Student: The target is an MbcA/ParS/Xre antitoxin family protein from Thalassobaculum sp.

Target sequence: MIAPKPATDDDRARVVTTAVLKAAEALNIGKSALGRILGLSPASVTRLGAGGQLRPGSKSYELALLLLRLYRSLDSIMGGDRALAREWMAAENRALGGRPVDRIASIVGLTEATAHVDAFRARV

Starting nanobody, numbered sequentially: QVQLQESGGGLVQAGESLRLSCAASGGTFSTDTMGWFRQAPGKEREFVASIDISLGAPYAMDFVKGRFTISRDNSKNTLYLQMNSLKPEDTAVYYCAASLELVAALRPEEYDYWGQGTQVTVSS

Predicted structure:
């Protein structure tokens, strides 16, 4: 039996990198803000946009997974409406203690924002 | 329940192109990732390409990169695999698959729903 060409952790990291860059665009998160969210220098964010990738298993990779979870929950609630998702990111949110785009620049804030949106999605 | 139906397989000569389609219907939850797998006789099922449905973030394995392109239509109900410059080693049954709530689903066990498969045969 010839061994298949299995997907590796590098393939997974490439998928996550592409997805998080598209999610940032979808949520109108600029490069500077994305760097703060992912714990990356401005140079590192630039490299991601120029064909680089997050290092598998790094903290930035894990933060990207959490941002993607936030995006998916928000997108679900907003019915795929990017304008609504962008407005939510930019508007003062009393439950989160600030604008979501600012709050998610810390791991505590990102976790809280994700849990907040998840709670709305699960509510019935 | 998500229901998947592939089409577009057939017999072609090396160097020719085929476009596979996968119509997705049903289900009470959004599909997060859709992908294409292939299985040649006597071999294990092999990941080919995936796309994040909400973001449109595509990924293709290196062995088909530049030749195969995964995409979806505007409704997000139909998944495509454009296969160019086909080689005899691309001969396989191609399966459409969908994963609920996984960002980087690259292994068969990470996919929840599967189509019946469509045969692609490339002669020299």
């Amino acid at each position: 039996m010839i061994a298949p060409k299995p997907a590796t952790d590098d393939d997974r990291a490439r998928v996550v990198t592409t997805a998080v860059l598209k999610a940032a665009e979808a949520l109108n998160i600029g490069k500077s803000a994305l760097g703060r969210i992912l714990g990356l220098s401005p140079a590192s964010v630039t490299r991601l946009g120029a064909g680089g990738q997050l290092r598998p298993g790094s903290k930035s990779y894990e933060l990207a997974l959490l941002l993607l979870r936030l995006y998916r929950s928000l997108d679900s609630i907003m019915g795929g409406d990017r304008a609504l998702a962008r407005e939510w990111m930019a508007a003062e949110n009393r439950a989160l203690g600030g604008r979501p785009v600012d709050r998610i620049a810390s791991i505590v804030g990102l976790t809280e924002a994700t849990a907040h949106v998840d709670a709305f999605r699960a509510r019935v | 329940q998500v229901q998947l139906q592939e089409s577009g397989g057939g017999l072609v000569q090396a160097g020719e192109s085929l476009r596979l389609s996968c119509a997705a219907s049903g289900g009470t939850f959004s599909t997060d990732t859709m992908g294409w797998f292939r299985q040649a006789p006597g071999k294990e099922r092999e990941f080919v390409a995936s796309i994040d449905i909400s973001l449109g973030a595509p990924y293709a394995m290196d062995f088909v990169k530049g030749r195969f392109t995964i995409s979806r239509d505007n409704s997000k109900n139909t998944l495509y695999l454009q296969m160019n410059s086909l080689k005899p080693e691309d001969t396989a049954v191609y399966y459409c698959a969908a994963s609920l709530e996984l960002v980087a689903a690259l292994r068969p066990e990470e996919y929840d729903y599967w189509g019946q498969g469509t045969q692609v045969t490339v002669s020299s």

Tutor: Every structure and binding effect here is a computer prediction, not a measurement.

Student: In the binder, G56 in CDR2 grazes the target's K22, and L106 in CDR3 rests against its A7, D11 and R12. How do G56L and L106W change affinity?

Tutor: They probably lower it sharply, with no reliable pose emerging. Both add bulk, so crowding is plausible, but either could be responsible.

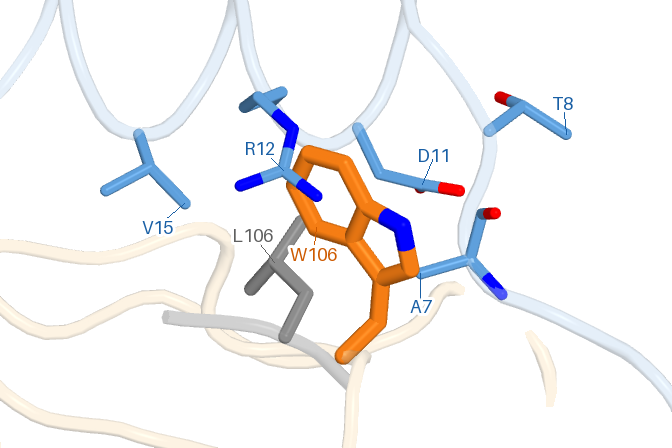
L106W overlaid on the earlier pose near target A7, D11 and R12, with the old side chain gray, the new orange and target residues blue. Only one of the repeated predictions is pictured each time, with dashes for its possible hydrogen bonds; the text goes by what most predictions agree on, which may be fewer bonds.

Student: The starting design remains our template, then. Its L55, in CDR2, nestles against the target's A19, K22, A23 and Y71. What does L55F with L106F do?

Tutor: It greatly lowers predicted affinity and leaves the placement uncertain. Both replacements stay hydrophobic, so a rigid ring may fit poorly at one site or both.

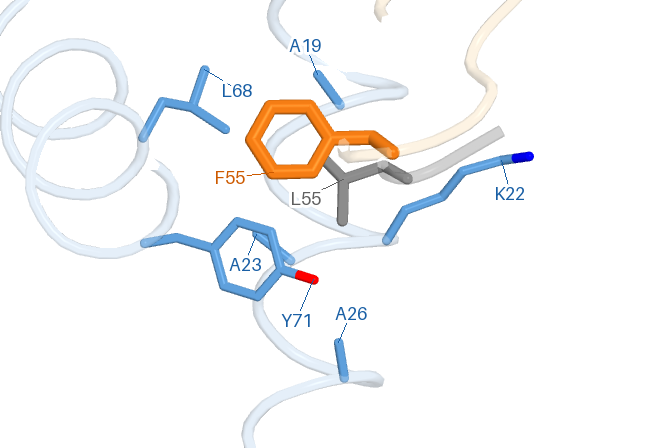
L55F near target A19, K22, A23 and Y71.

Student: Binder A104, in CDR3, touches the target's R12 and V15, and its backbone hydrogen-bonds to R12. Does A104I with L55K compromise binding?

Tutor: Yes, severely, in the prediction, and no dependable complex forms. Lysine would bring positive charge near the target's K22, while isoleucine may overfill alanine's space.

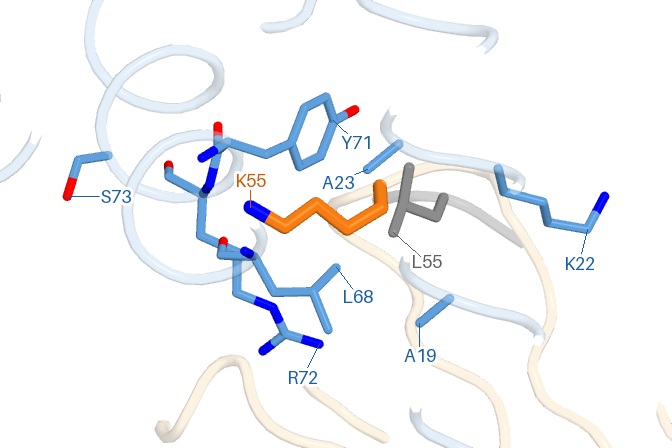
L55K overlaid on the earlier pose near target A19, K22 and Y71.

Student: Binder T33, in CDR1, has no stable target contact. Does T33I strengthen binding when L55M replaces the leucine by the target's A19 and A23?

Tutor: No, modelled binding gets much weaker, without a trustworthy pose. Flexible methionine may fit less snugly than leucine, though T33I could also disturb its loop.

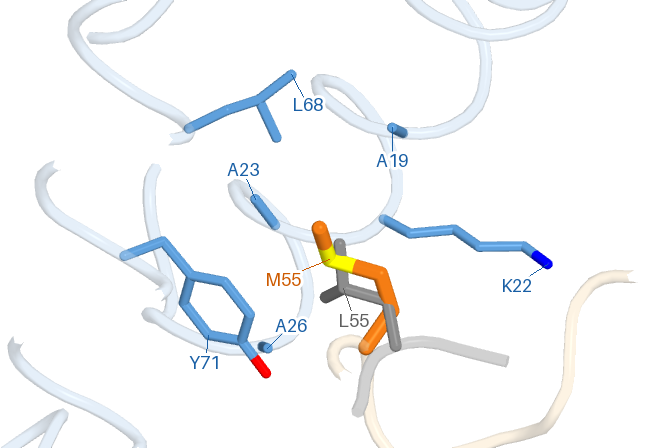
L55M near target A19, K22, A23 and Y71.

Student: Binder Y59, in CDR2, lies against the target's D11, R14 and V15 and hydrogen-bonds to D11. What's the binding outcome of Y59A with T33P?

Tutor: A large predicted reduction, with the pose unresolved. Alanine lacks both ring and hydroxyl, and proline may distort CDR1.

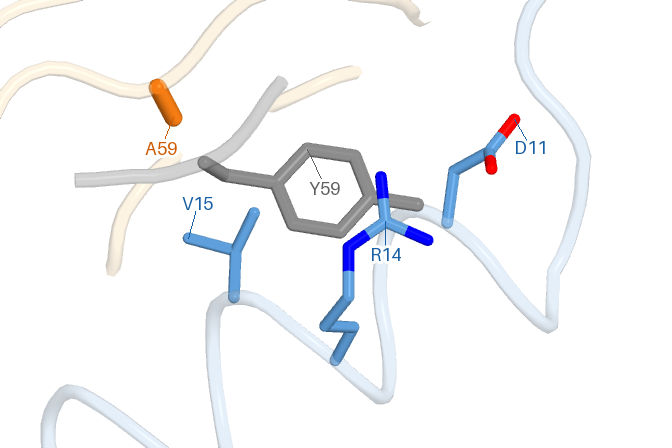
Y59A near target D11, R14 and V15.

Student: In the binder's CDR1, T31 makes no lasting contact, while D32 leans on the target's R72 and forms a salt bridge with it. How do T31I and D32Y change affinity?

Tutor: They probably raise it, and this candidate becomes the template. Y32 lies against R72 and hydrogen-bonds to the backbone of target L68, while I31 brushes R72. Binder S54 gains a hydrogen bond to target D75, though binder V103 leaves R72. Together, the new contacts seem to outweigh the losses.

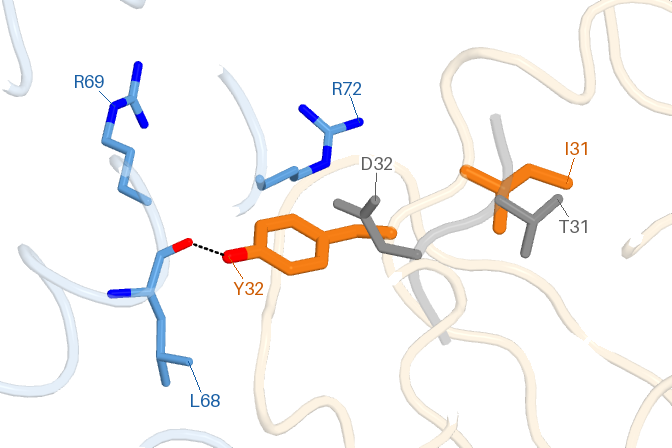
T31I and D32Y near target L68, R69 and R72.

Student: Binder E110, in CDR3, forms a salt bridge with the target's R12. What does E110Q do alongside L55Y, at the leucine touching target K22 and Y71?

Tutor: Predicted affinity drops steeply, and no convincing pose remains. Glutamine gives up the charge pairing, and tyrosine may be too large for leucine's place.

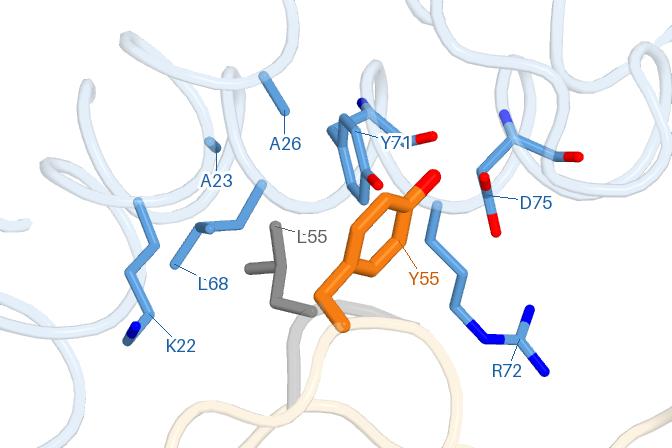
L55Y overlaid on the earlier pose near target K22, A23 and Y71.

Student: Binder A57, in CDR2, shares the target's A19 and K22 with L55. Do L55A and A57V compromise binding?

Tutor: Yes, heavily, by prediction, and the placement is again unreliable. Alanine probably leaves a hydrophobic gap that the nearby valine cannot fill.

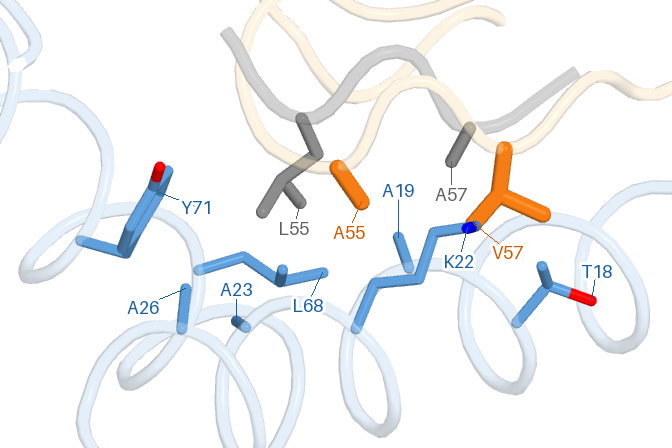
L55A and A57V overlaid on the earlier pose near target A19, K22 and A23.

Student: Binder R107, in CDR3, puts positive charge near the target's R12, the partner of E110. Do R107Y and E110D strengthen binding?

Tutor: No, computed binding gets weaker. Yet Y107 touches target A7 and R12 and hydrogen-bonds to the A7 backbone, and D110 keeps the salt bridge. The contacts don't explain this decline.

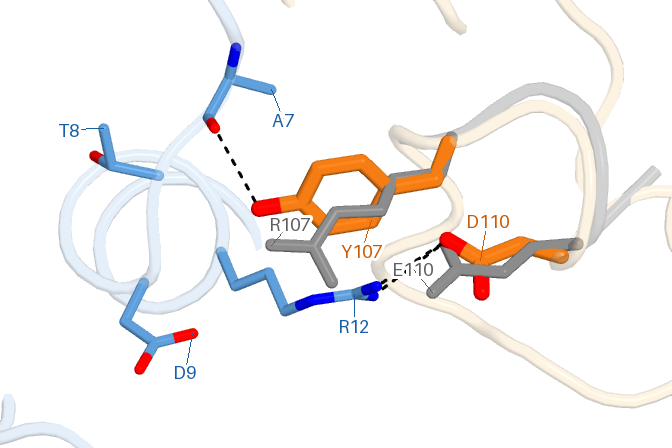
R107Y and E110D near target A7 and R12.

Student: What's the outcome of R107Y with L106Y, replacing the leucine against target A7, D11 and R12?

Tutor: A large reduction in predicted binding. The pose shifts, putting Y106 against target D11 and V15, and Y107 against P6 and A7. Binder Y59 loses D11 and R14 and moves toward target T18. The ring at 106 may be displacing it.

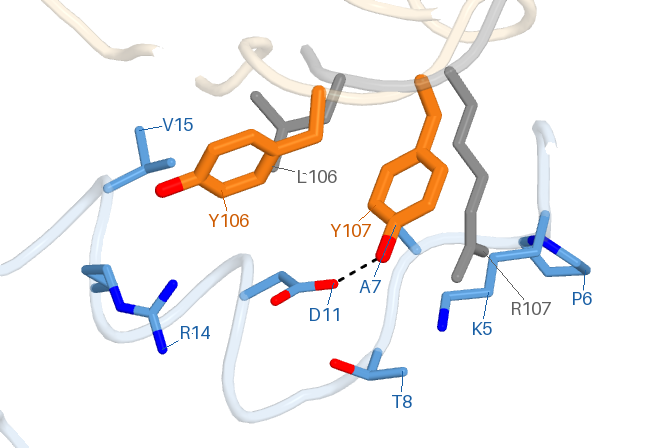
L106Y and R107Y, with the old binder overlaid on the new pose, near target P6, A7, D11 and V15.

Student: The template's Y32 contacts target L68 and R72, and its Y59 hydrogen-bonds to target D11. How do Y32D and Y59W change affinity?

Tutor: They probably lower it greatly. D32 restores the R72 salt bridge, but the binder shifts and W59 retains only target V15. Aspartate was tolerated at the start, so I suspect tryptophan, which is larger and has no hydroxyl.

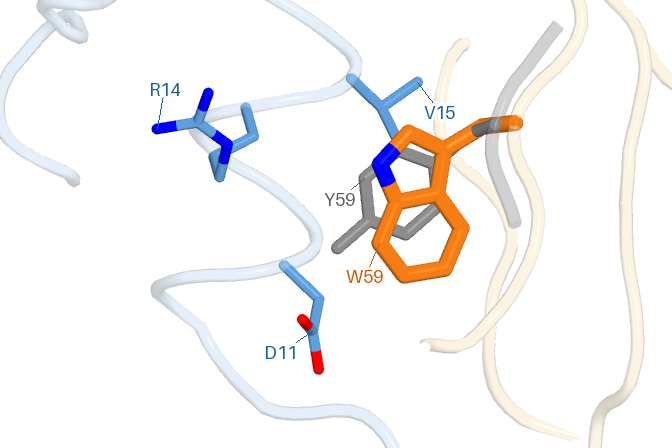
Y59W near target D11, R14 and V15.

Student: Binder D52, in CDR2, initially paired with target R72 but has no steady partner in this template. R107 still sits near target R12. What do D52F and R107T do?

Tutor: They raise predicted affinity, giving a new template. F52 settles against target L68 and R72, T107 only skims R12, and binder Y32 loses its contact with R72. Covering hydrophobic surface and easing charge repulsion could both contribute.

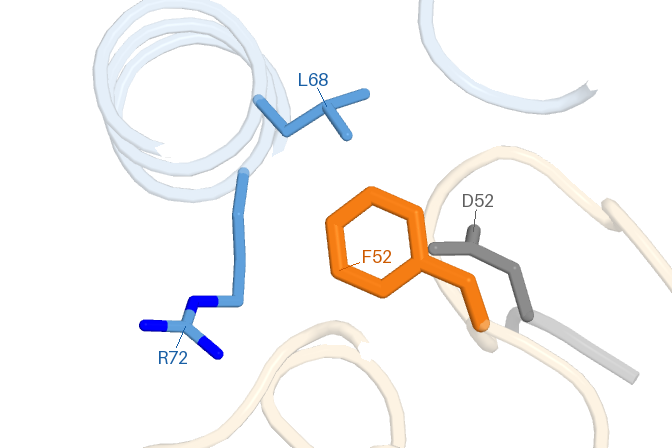
D52F near target L68 and R72.

Student: Binder Y59 and L106 both touch target D11. Do Y59H and L106I compromise binding?

Tutor: Yes, the predicted loss is large. H59 keeps tyrosine's partners and the hydrogen bond, but I106 loses D11, and binder F52 loses target L68. Exact shape may matter, though these modest changes don't fully explain the drop.

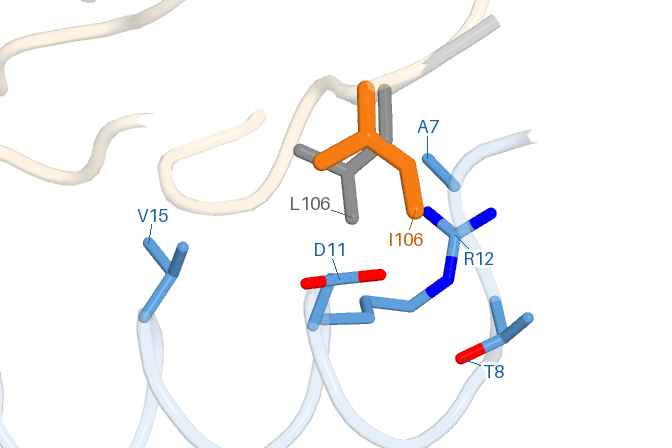
L106I near target A7, D11 and R12.

Student: Neither Y32 nor T33 of the binder now holds a steady contact. Do Y32D and T33V strengthen binding?

Tutor: Yes, modelled binding strengthens, and both replacements enter the template. D32 regains the salt bridge to target R72, while V33 has no stable target contact. Binder F52 trades R72 for target V15, and binder F29 reaches target R121. Restored charge pairing may help, as might valine's influence on the loop.

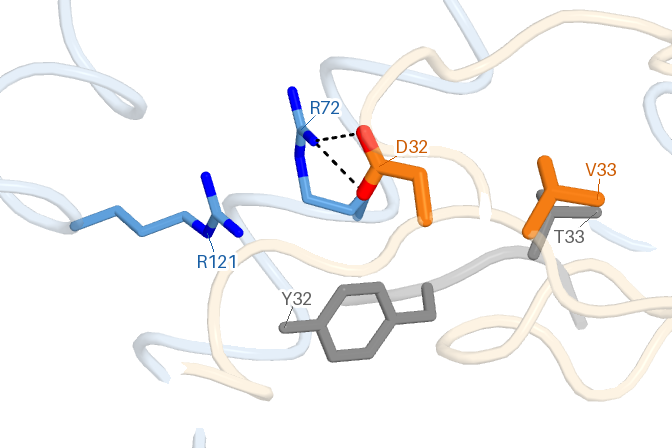
Y32D and T33V with target R72 and R121.

Student: Binder F29, in CDR1, now rests on target R121 and hydrogen-bonds to it through the backbone, while T107 skims target R12. What's the outcome of F29S with T107R?

Tutor: No meaningful predicted shift, so the template stays. S29 hardly reaches R121, and R107 again approaches R12. Unless their effects cancel, neither matters much, which suggests F52 drove the earlier gain.

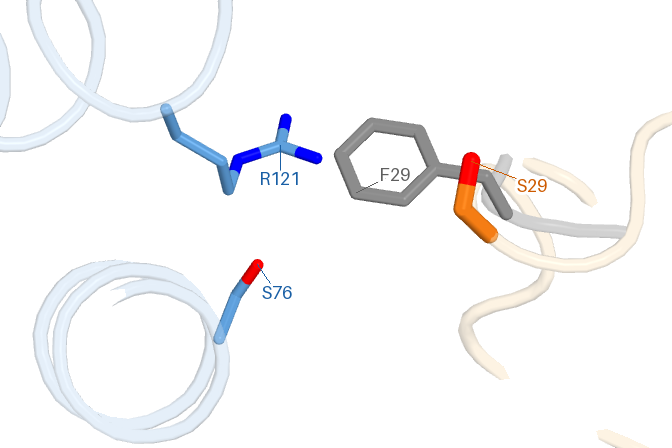
F29S near target S76 and R121.

Student: How do L55Y and Y59E change affinity, replacing the leucine at target A19, K22, A23 and Y71 and the tyrosine at D11, R14 and V15?

Tutor: They probably lower it sharply. The pose shifts, with Y55 touching target L68 and Y71 instead. E59 forms a salt bridge with R14 and keeps V15, but loses D11, which it may repel. Binder G56 also loses its backbone hydrogen bond to K22. The new contacts apparently cannot replace the original fit.

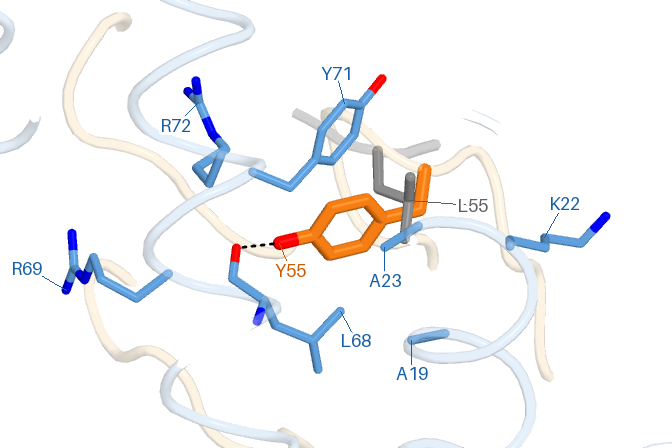
L55Y near target A19, K22, L68 and Y71.

Student: Which design comes out best overall?

Tutor: The current template, carrying T31I, T33V, D52F and R107T, with position 32 back to aspartate. Its modelled interface is confident, and it is predicted to bind far better than the start.

Final sequence: QVQLQESGGGLVQAGESLRLSCAASGGTFSIDVMGWFRQAPGKEREFVASIFISLGAPYAMDFVKGRFTISRDNSKNTLYLQMNSLKPEDTAVYYCAASLELVAALTPEEYDYWGQGTQVTVSS

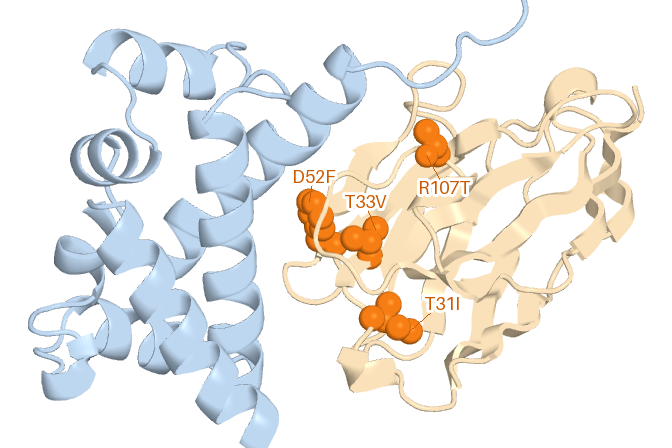
The final complex, with the target pale blue, the binder pale orange and side chains differing from the start as orange spheres.

Student: What does this target want from a binder?

Tutor: The predictions favor leucine at binder 55 against target A19, K22, A23 and Y71, tyrosine at 59 against D11, R14 and V15, and leucine at 106 against A7, D11 and R12. Every candidate altering one of these fares far worse, although replacements always come in pairs, so individual blame is uncertain.

They also favor phenylalanine at 52 over target V15, A19 and L68, and retain acidic side chains at 32, 62 and 110, facing target R72, R14 and R12 respectively. Positions 29 and 107 look more forgiving. Keep 56, 57 and 104 small, and avoid rings at 55 and 106, or trading the tyrosine at 59 for another shape or charge.